The target is UPF0235 protein B5M54_01280, from unclassified Candidatus Aminicenantes: MGLNNRQKQKTFSPSGPKLIRVKVIPRSKNPGVSQQDDGLIVVRVKSPPHQGQANKEMLARLASHLQQPRSHLQIKQGHNSRIKMIAVKGLSGSKGNRHRG

The starting design is a 94-residue helical minibinder: SKRVRRIFNELIETQGQIMYLLYEKDDDKALNRLNRRFKKLLRKLLKKQKKRRKKELIKEIKEEIEGEMGRRAKESLEALIEEVMEELAEEAAQ

The site spans strands and an adjoining loop, and carries several positive charges. The binder's first two helices and their connecting loop meet target Leu19, Gln74, Lys76 and Gln77. Its fourth helix lies along target Arg21 and the stretch from Gln77 to Ile83.

All structures and outcomes here are computer predictions, not experimental measurements. Every mutation is in the binder, and each mutant is compared with the working design, the best so far.

## Mutant 1

The mutations are Asp26Asn, Asn35Phe, Glu83Gly and Glu87Lys. Asp26 forms a salt bridge with target Lys76, and Asn35 hydrogen-bonds to that lysine's backbone and to target Gln77. Glu83 lies against the target's Gly78–Ser81 loop, while Glu87 grazes it at Asn80.

The mutant ranks far worse, with no reliable binding pose. Removing several polar anchors at once is a plausible cause.

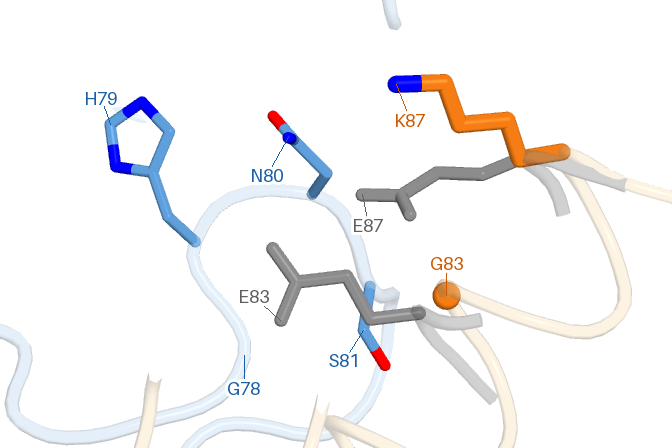
Glu83Gly and Glu87Lys, overlaid on the earlier pose near target Gly78–Ser81, with old side chains gray, new ones orange and target residues blue. Each close-up shows one of several predicted models, with close polar atoms joined by dashes; the description keeps to bonds found in a majority of the models.

## Mutant 2

Leu22Tyr, Glu75Gln and Leu80Thr come together. Leu22 rests on target Leu19 and Lys76, Glu75 pairs with target Arg21, and Leu80 leans on target Gln77.

Predicted binding is much weaker, and the binder's placement is uncertain. Tyrosine may crowd one packing site while threonine underfills the other.

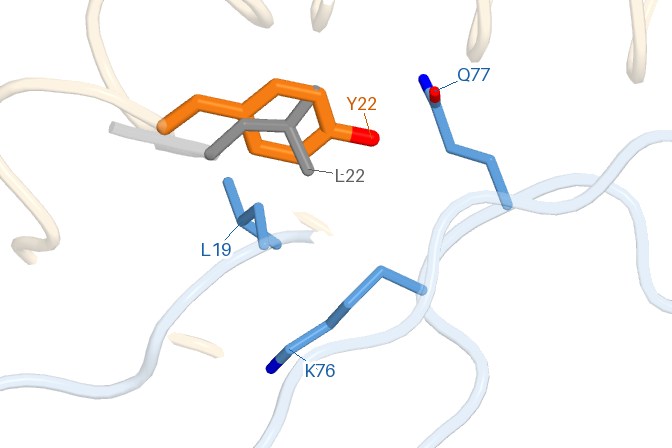
Leu22Tyr, overlaid on the earlier pose beside target Leu19, Lys76 and Gln77.

## Mutant 3

Arg72Glu reverses a charge that has no steady target contact here. Ser76Phe replaces a hydrogen-bond partner of target Gln77.

The calculation strongly disfavors the pair and finds no dependable pose. Phenylalanine cannot make serine's bond and may be too large, but the charge reversal could also contribute.

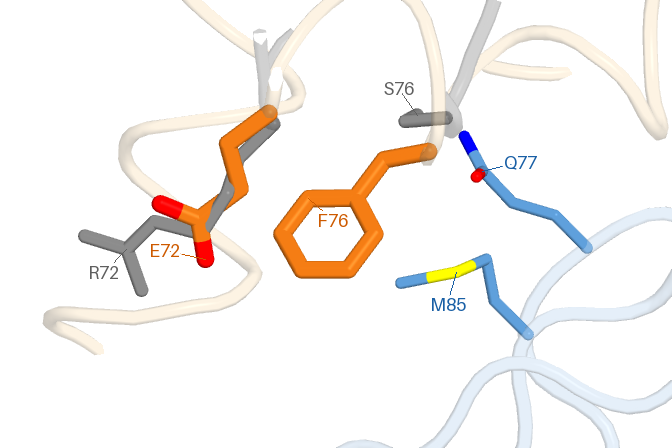
Ser76Phe and Arg72Glu, overlaid on the earlier pose with target Gln77 and Met85.

## Mutant 4

This mutant combines Leu31Val, Ser76Ala and Glu83Phe. Leu31 lies against target Lys76, Ser76 bonds to target Gln77, and Glu83 bonds to the backbone of target Asn80.

It ranks much worse, and no clear docking emerges. Valine has less reach than leucine, and the other new side chains cannot hydrogen-bond, so any of the three could be responsible.

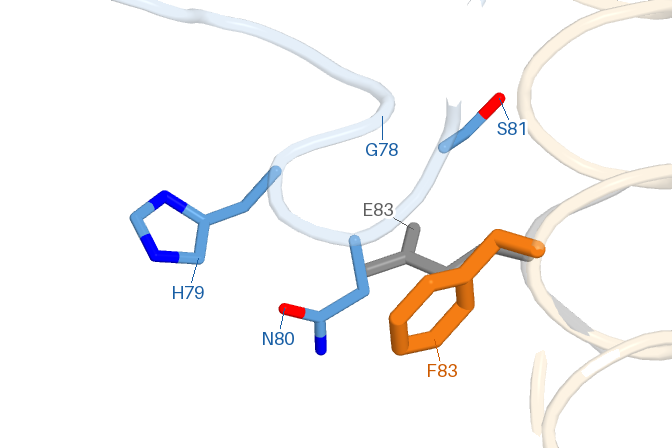
Glu83Phe, overlaid on the earlier pose at target Gly78, His79, Asn80 and Ser81.

## Mutant 5

Four acids change: Asp28Glu, Glu75Arg, Glu82Ser and Glu86Leu. Asp28 engages target Gln74 and Lys76, and Glu75 pairs with target Arg21. Glu82 and Glu86 both form salt bridges with target Arg82.

Predicted binding is far weaker, with the pose unresolved. The binder probably suffers from shedding negative charge opposite a basic surface and from setting one arginine against another.

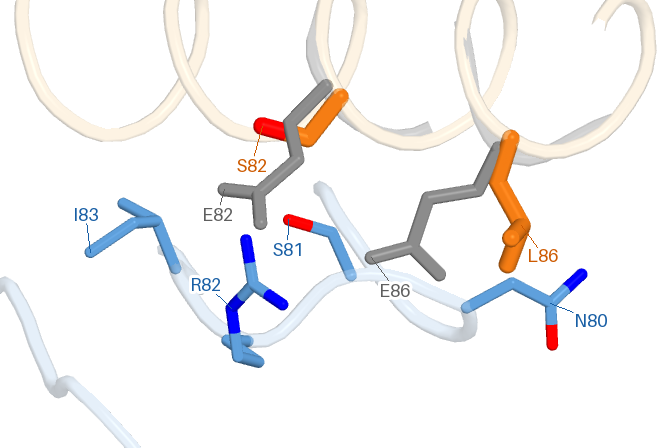
Glu82Ser and Glu86Leu, overlaid on the earlier pose near target Asn80, Ser81, Arg82 and Ile83.

## Mutant 6

Asp26Phe replaces a salt-bridge partner of target Lys76, and Leu80Gln puts a polar group where leucine meets target Gln77.

The result ranks worse, again without a trustworthy pose. The likely costs are the missing charge pair and poorer nonpolar packing.

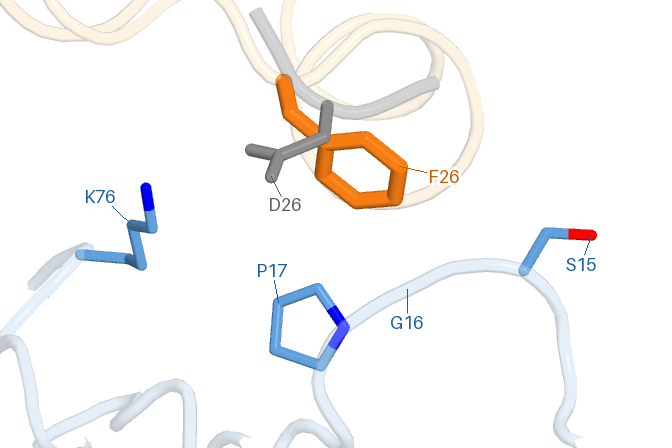
Asp26Phe with target Ser15, Gly16, Pro17 and Lys76.

## Mutant 7

The mutations are Glu24Tyr, Ile65Phe, Glu66Lys and Glu75Trp. Of the old residues, only Glu75 has a steady target contact, packing and pairing with Arg21.

This mutant is favored by the calculation and becomes the working design, with all four mutations kept. Trp75 lies against target Arg21 and Met85, Tyr24 brushes target Phe12 and Ser15, and the other two make no steady contact.

A broad indole ring can cover both an arginine and a methionine, which may outweigh the lost salt bridge. Its individual share of the gain is unknown.

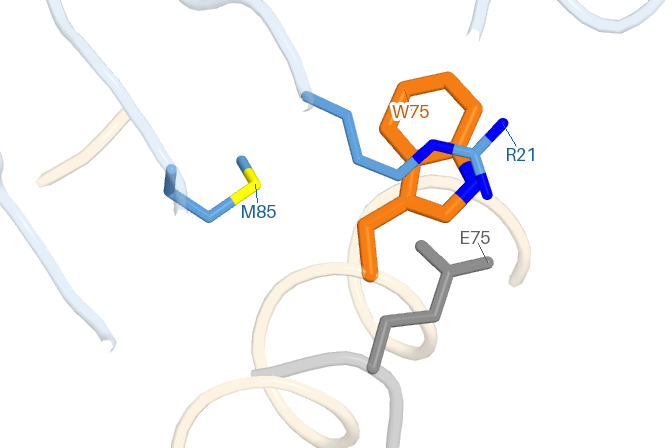
Glu75Trp with target Arg21 and Met85.

## Mutant 8

Tyr24Glu and Trp75Leu replace the rings near target Phe12 and Ser15 and on target Arg21 and Met85, respectively. Lys62Glu and Ala73Gly alter residues without steady target contacts.

The mutant ranks far worse and has no convincing pose. Leucine may offer too little surface at position 75, and glycine may loosen the fourth helix.

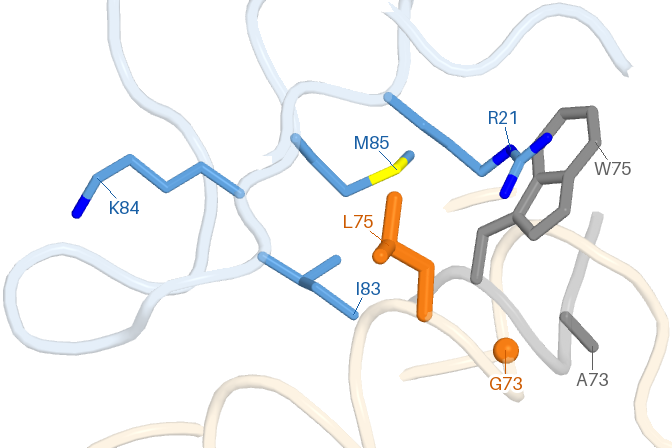
Trp75Leu and Ala73Gly near target Arg21, Ile83, Lys84 and Met85.

## Mutant 9

Asn35Thr and Leu80Ile both concern target Gln77. Asn35 hydrogen-bonds to it and to the backbone of target Lys76, while Leu80 presses against it.

Predicted binding is weaker. Ile80 keeps the packing, but Thr35 only skims Gln77 and makes neither bond. Threonine is probably too short to stand in for asparagine's amide.

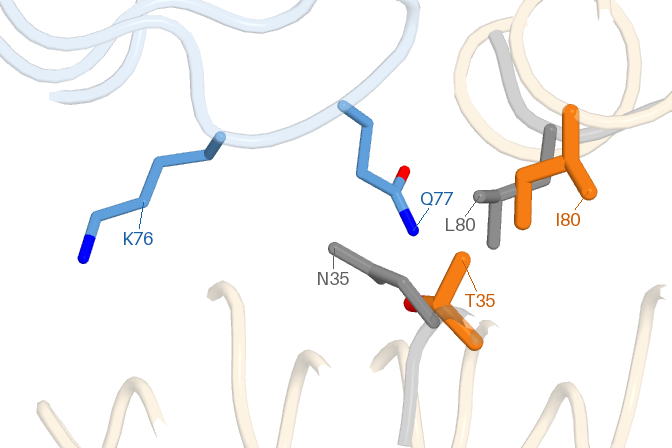
Asn35Thr and Leu80Ile with target Lys76 and Gln77.

## Mutant 10

Tyr20Asn changes a residue with no steady target contact. Arg72Phe changes one that now lightly touches target Phe12.

The calculation heavily disfavors this mutant. The binder shifts, leaving Phe72 in faint contact with target Leu19 and Met85 and Asn20 still unengaged. Binder Glu78 gains a salt bridge to target Arg21, but binder Glu82 loses hydrogen bonds to target Ser81 and the Ile83 backbone. The shift appears to cost more than it returns.

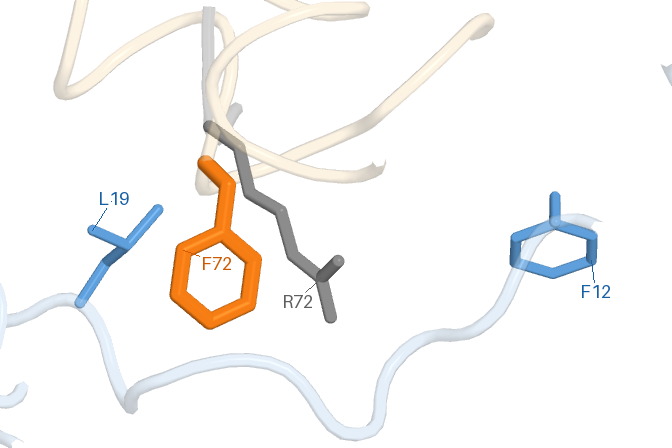
Arg72Phe with target Phe12 and Leu19.

## Mutant 11

Gly16Ala, Lys51Arg and Glu64Asn all affect residues that have no steady contact with the target.

The mutant ranks better, and all three carry forward into the working design. None of the new side chains engages the target, although binder Glu78 gains a salt bridge to target Arg21. Contacts at the mutated positions do not explain the gain. Alanine may steady the first helix, since it suits helices better than glycine does.

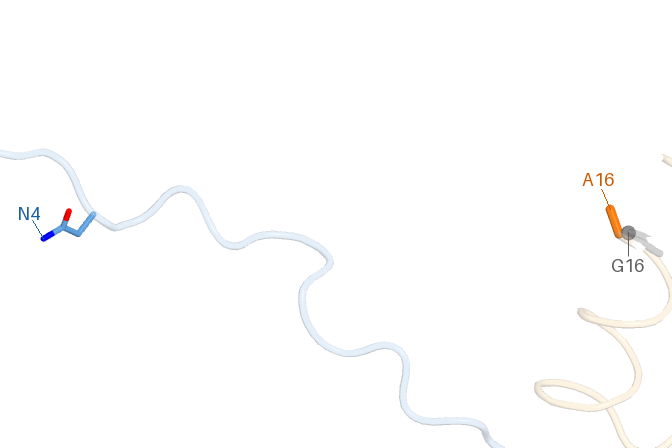
Gly16Ala with target Asn4.

## Mutant 12

Glu82Asp shortens an acid that rests on target Ser81 and pairs with target Arg82. Glu86Tyr replaces one that now only grazes target Asn80 and Arg82.

Predicted binding is stronger, so both mutations join the working design. Asp82 keeps the packing and salt bridge and adds hydrogen bonds to target Ser81 and the Arg82 backbone. Tyr86 just brushes target Asn80. The shorter acid seems to fit this loop more closely, though it is not tested alone.

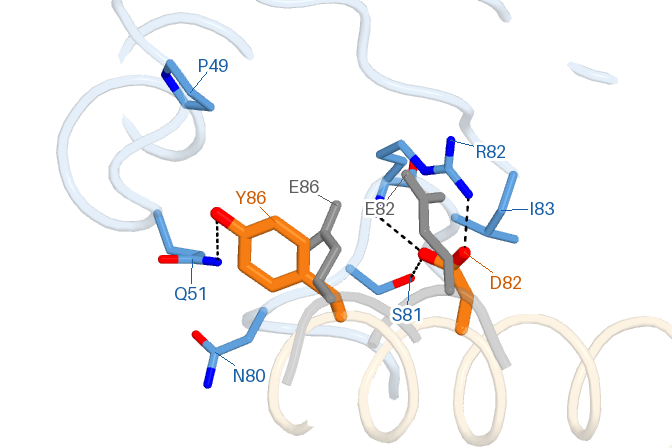
Glu82Asp and Glu86Tyr with target Asn80, Ser81, Arg82 and Ile83.

## Mutant 13

Arg72Glu is paired with Asp82Ile. Arg72 now packs against target Phe12, and Asp82 bonds to target Ser81 and Arg82.

This mutant ranks far worse. The pose moves, Glu72 has no steady contact, and binder Leu22 loses its packing against target Gln77. Ile82 lies on target Ser81 and Ile83, but nonpolar contact is probably a poor exchange for aspartate's bonds.

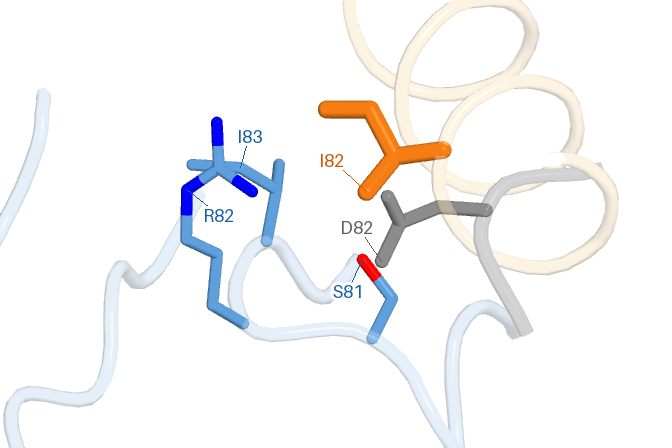
Asp82Ile with target Ser81, Arg82 and Ile83.

## Mutant 14

Here Arg72Glu, at the contact with target Phe12, comes with Met85Glu. The binder's Met85 has no steady target contact.

The pair is strongly disfavored by the calculation. Glu72 only grazes the target's Met85, and binder Glu85 stays unengaged. Again the binder shifts and its Leu22 leaves target Gln77. Since Asp82 is intact this time, suspicion falls on position 72.

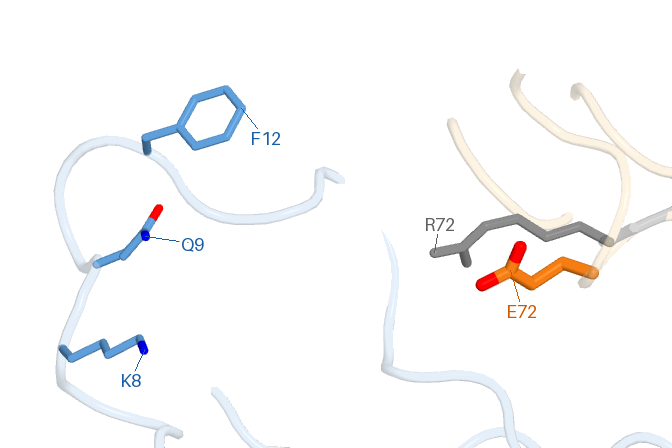
Arg72Glu with target Lys8, Gln9 and Phe12.

## Mutant 15

Glu56Ala, at a position without steady target contact, accompanies Arg72Glu, which again replaces the side chain on target Phe12.

Predicted binding is weaker. Ala56 makes no steady contact, Glu72 brushes target Met85 and Ser94, and the pose shifts with the same loss at binder Leu22.

Arg72Glu is never tested alone, but it accompanies a decline with every partner. Arginine's long, positively tipped side chain can lie against an aromatic ring, and may help hold the binder in register.

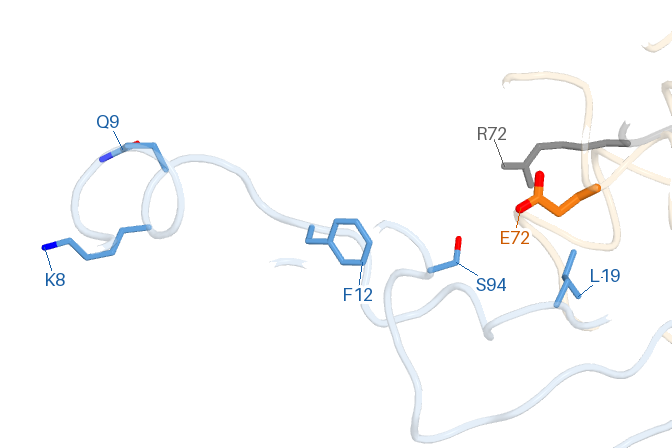
Arg72Glu with target Lys8, Gln9, Phe12, Leu19 and Ser94.

## Mutant 16

The mutations are Leu22Ile, Tyr24Arg, Ser76Ala and Glu83Asp. Leu22 touches target Leu19, Lys76 and Gln77, and Tyr24 now rests on target Pro14, with a backbone hydrogen bond to Ser15. Ser76 bonds to target Gln77, and Glu83 to the backbone of target His79 and Asn80.

The mutant ranks much worse, with no well-defined pose. Aspartate may fall short of the loop backbone, but the other three changes could matter as much.

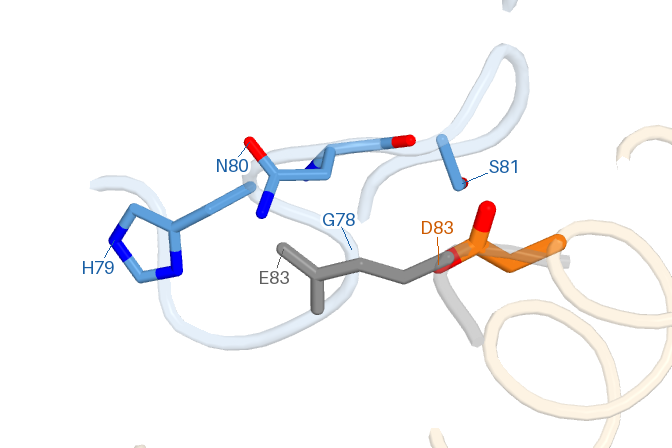
Glu83Asp with target Gly78, His79, Asn80 and Ser81.

## Mutant 17

Leu22Ile and Leu31Pro alter two leucines that lie against target Lys76, with Leu22 also reaching target Leu19 and Gln77.

Predicted binding is far weaker, and the docking is unreliable. Proline probably distorts the second helix, while isoleucine's branching close to the backbone may spoil the fit.

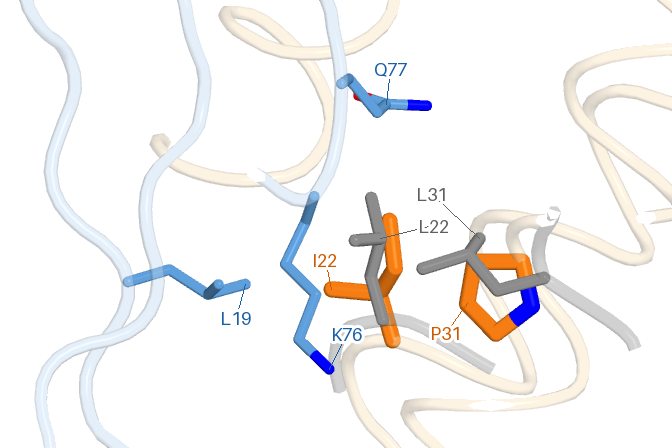
Leu22Ile and Leu31Pro, overlaid on the earlier pose beside target Leu19, Lys76 and Gln77.

## The resulting design

The best design is mutant 12, which includes the mutations of mutants 7 and 11: SKRVRRIFNELIETQAQIMYLLYYKDDDKALNRLNRRFKKLLRKLLKKQKRRRKKELIKEIKENFKGEMGRRAKWSLEALIDEVMYELAEEAAQ

It ranks far better than the start, and its interface is predicted with confidence.

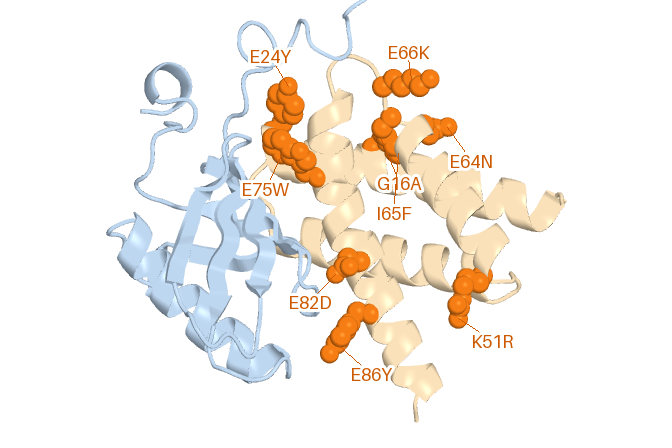
The whole final complex, with the target pale blue, the binder pale orange and side chains that differ from the start as orange spheres.

## What the target wants

Because mutations come in groups, preferences at single positions are inferences. Around target Lys76 and Gln77, the predictions favor acids at binder positions 26 and 28, hydrogen-bonding Asn35 and Ser76, and leucines at 22, 31 and 80. At the target's Gly78–Arg82 loop, they favor a short acid at binder position 82 and a longer one at 83.

Elsewhere they favor broad side chains: Trp75 over target Arg21 and Met85, Arg72 against target Phe12, and Tyr23 and Tyr24 along the target's Phe12–Ser15 loop.

The predictions disfavor stripping the acids that face target Lys76 and Arg82, replacing the partners of target Gln77, reshaping the contact leucines, and putting glycine or proline into the helices. Extra negative charge is not a general remedy, even for this basic site, as every mutant carrying Glu72 ranks worse.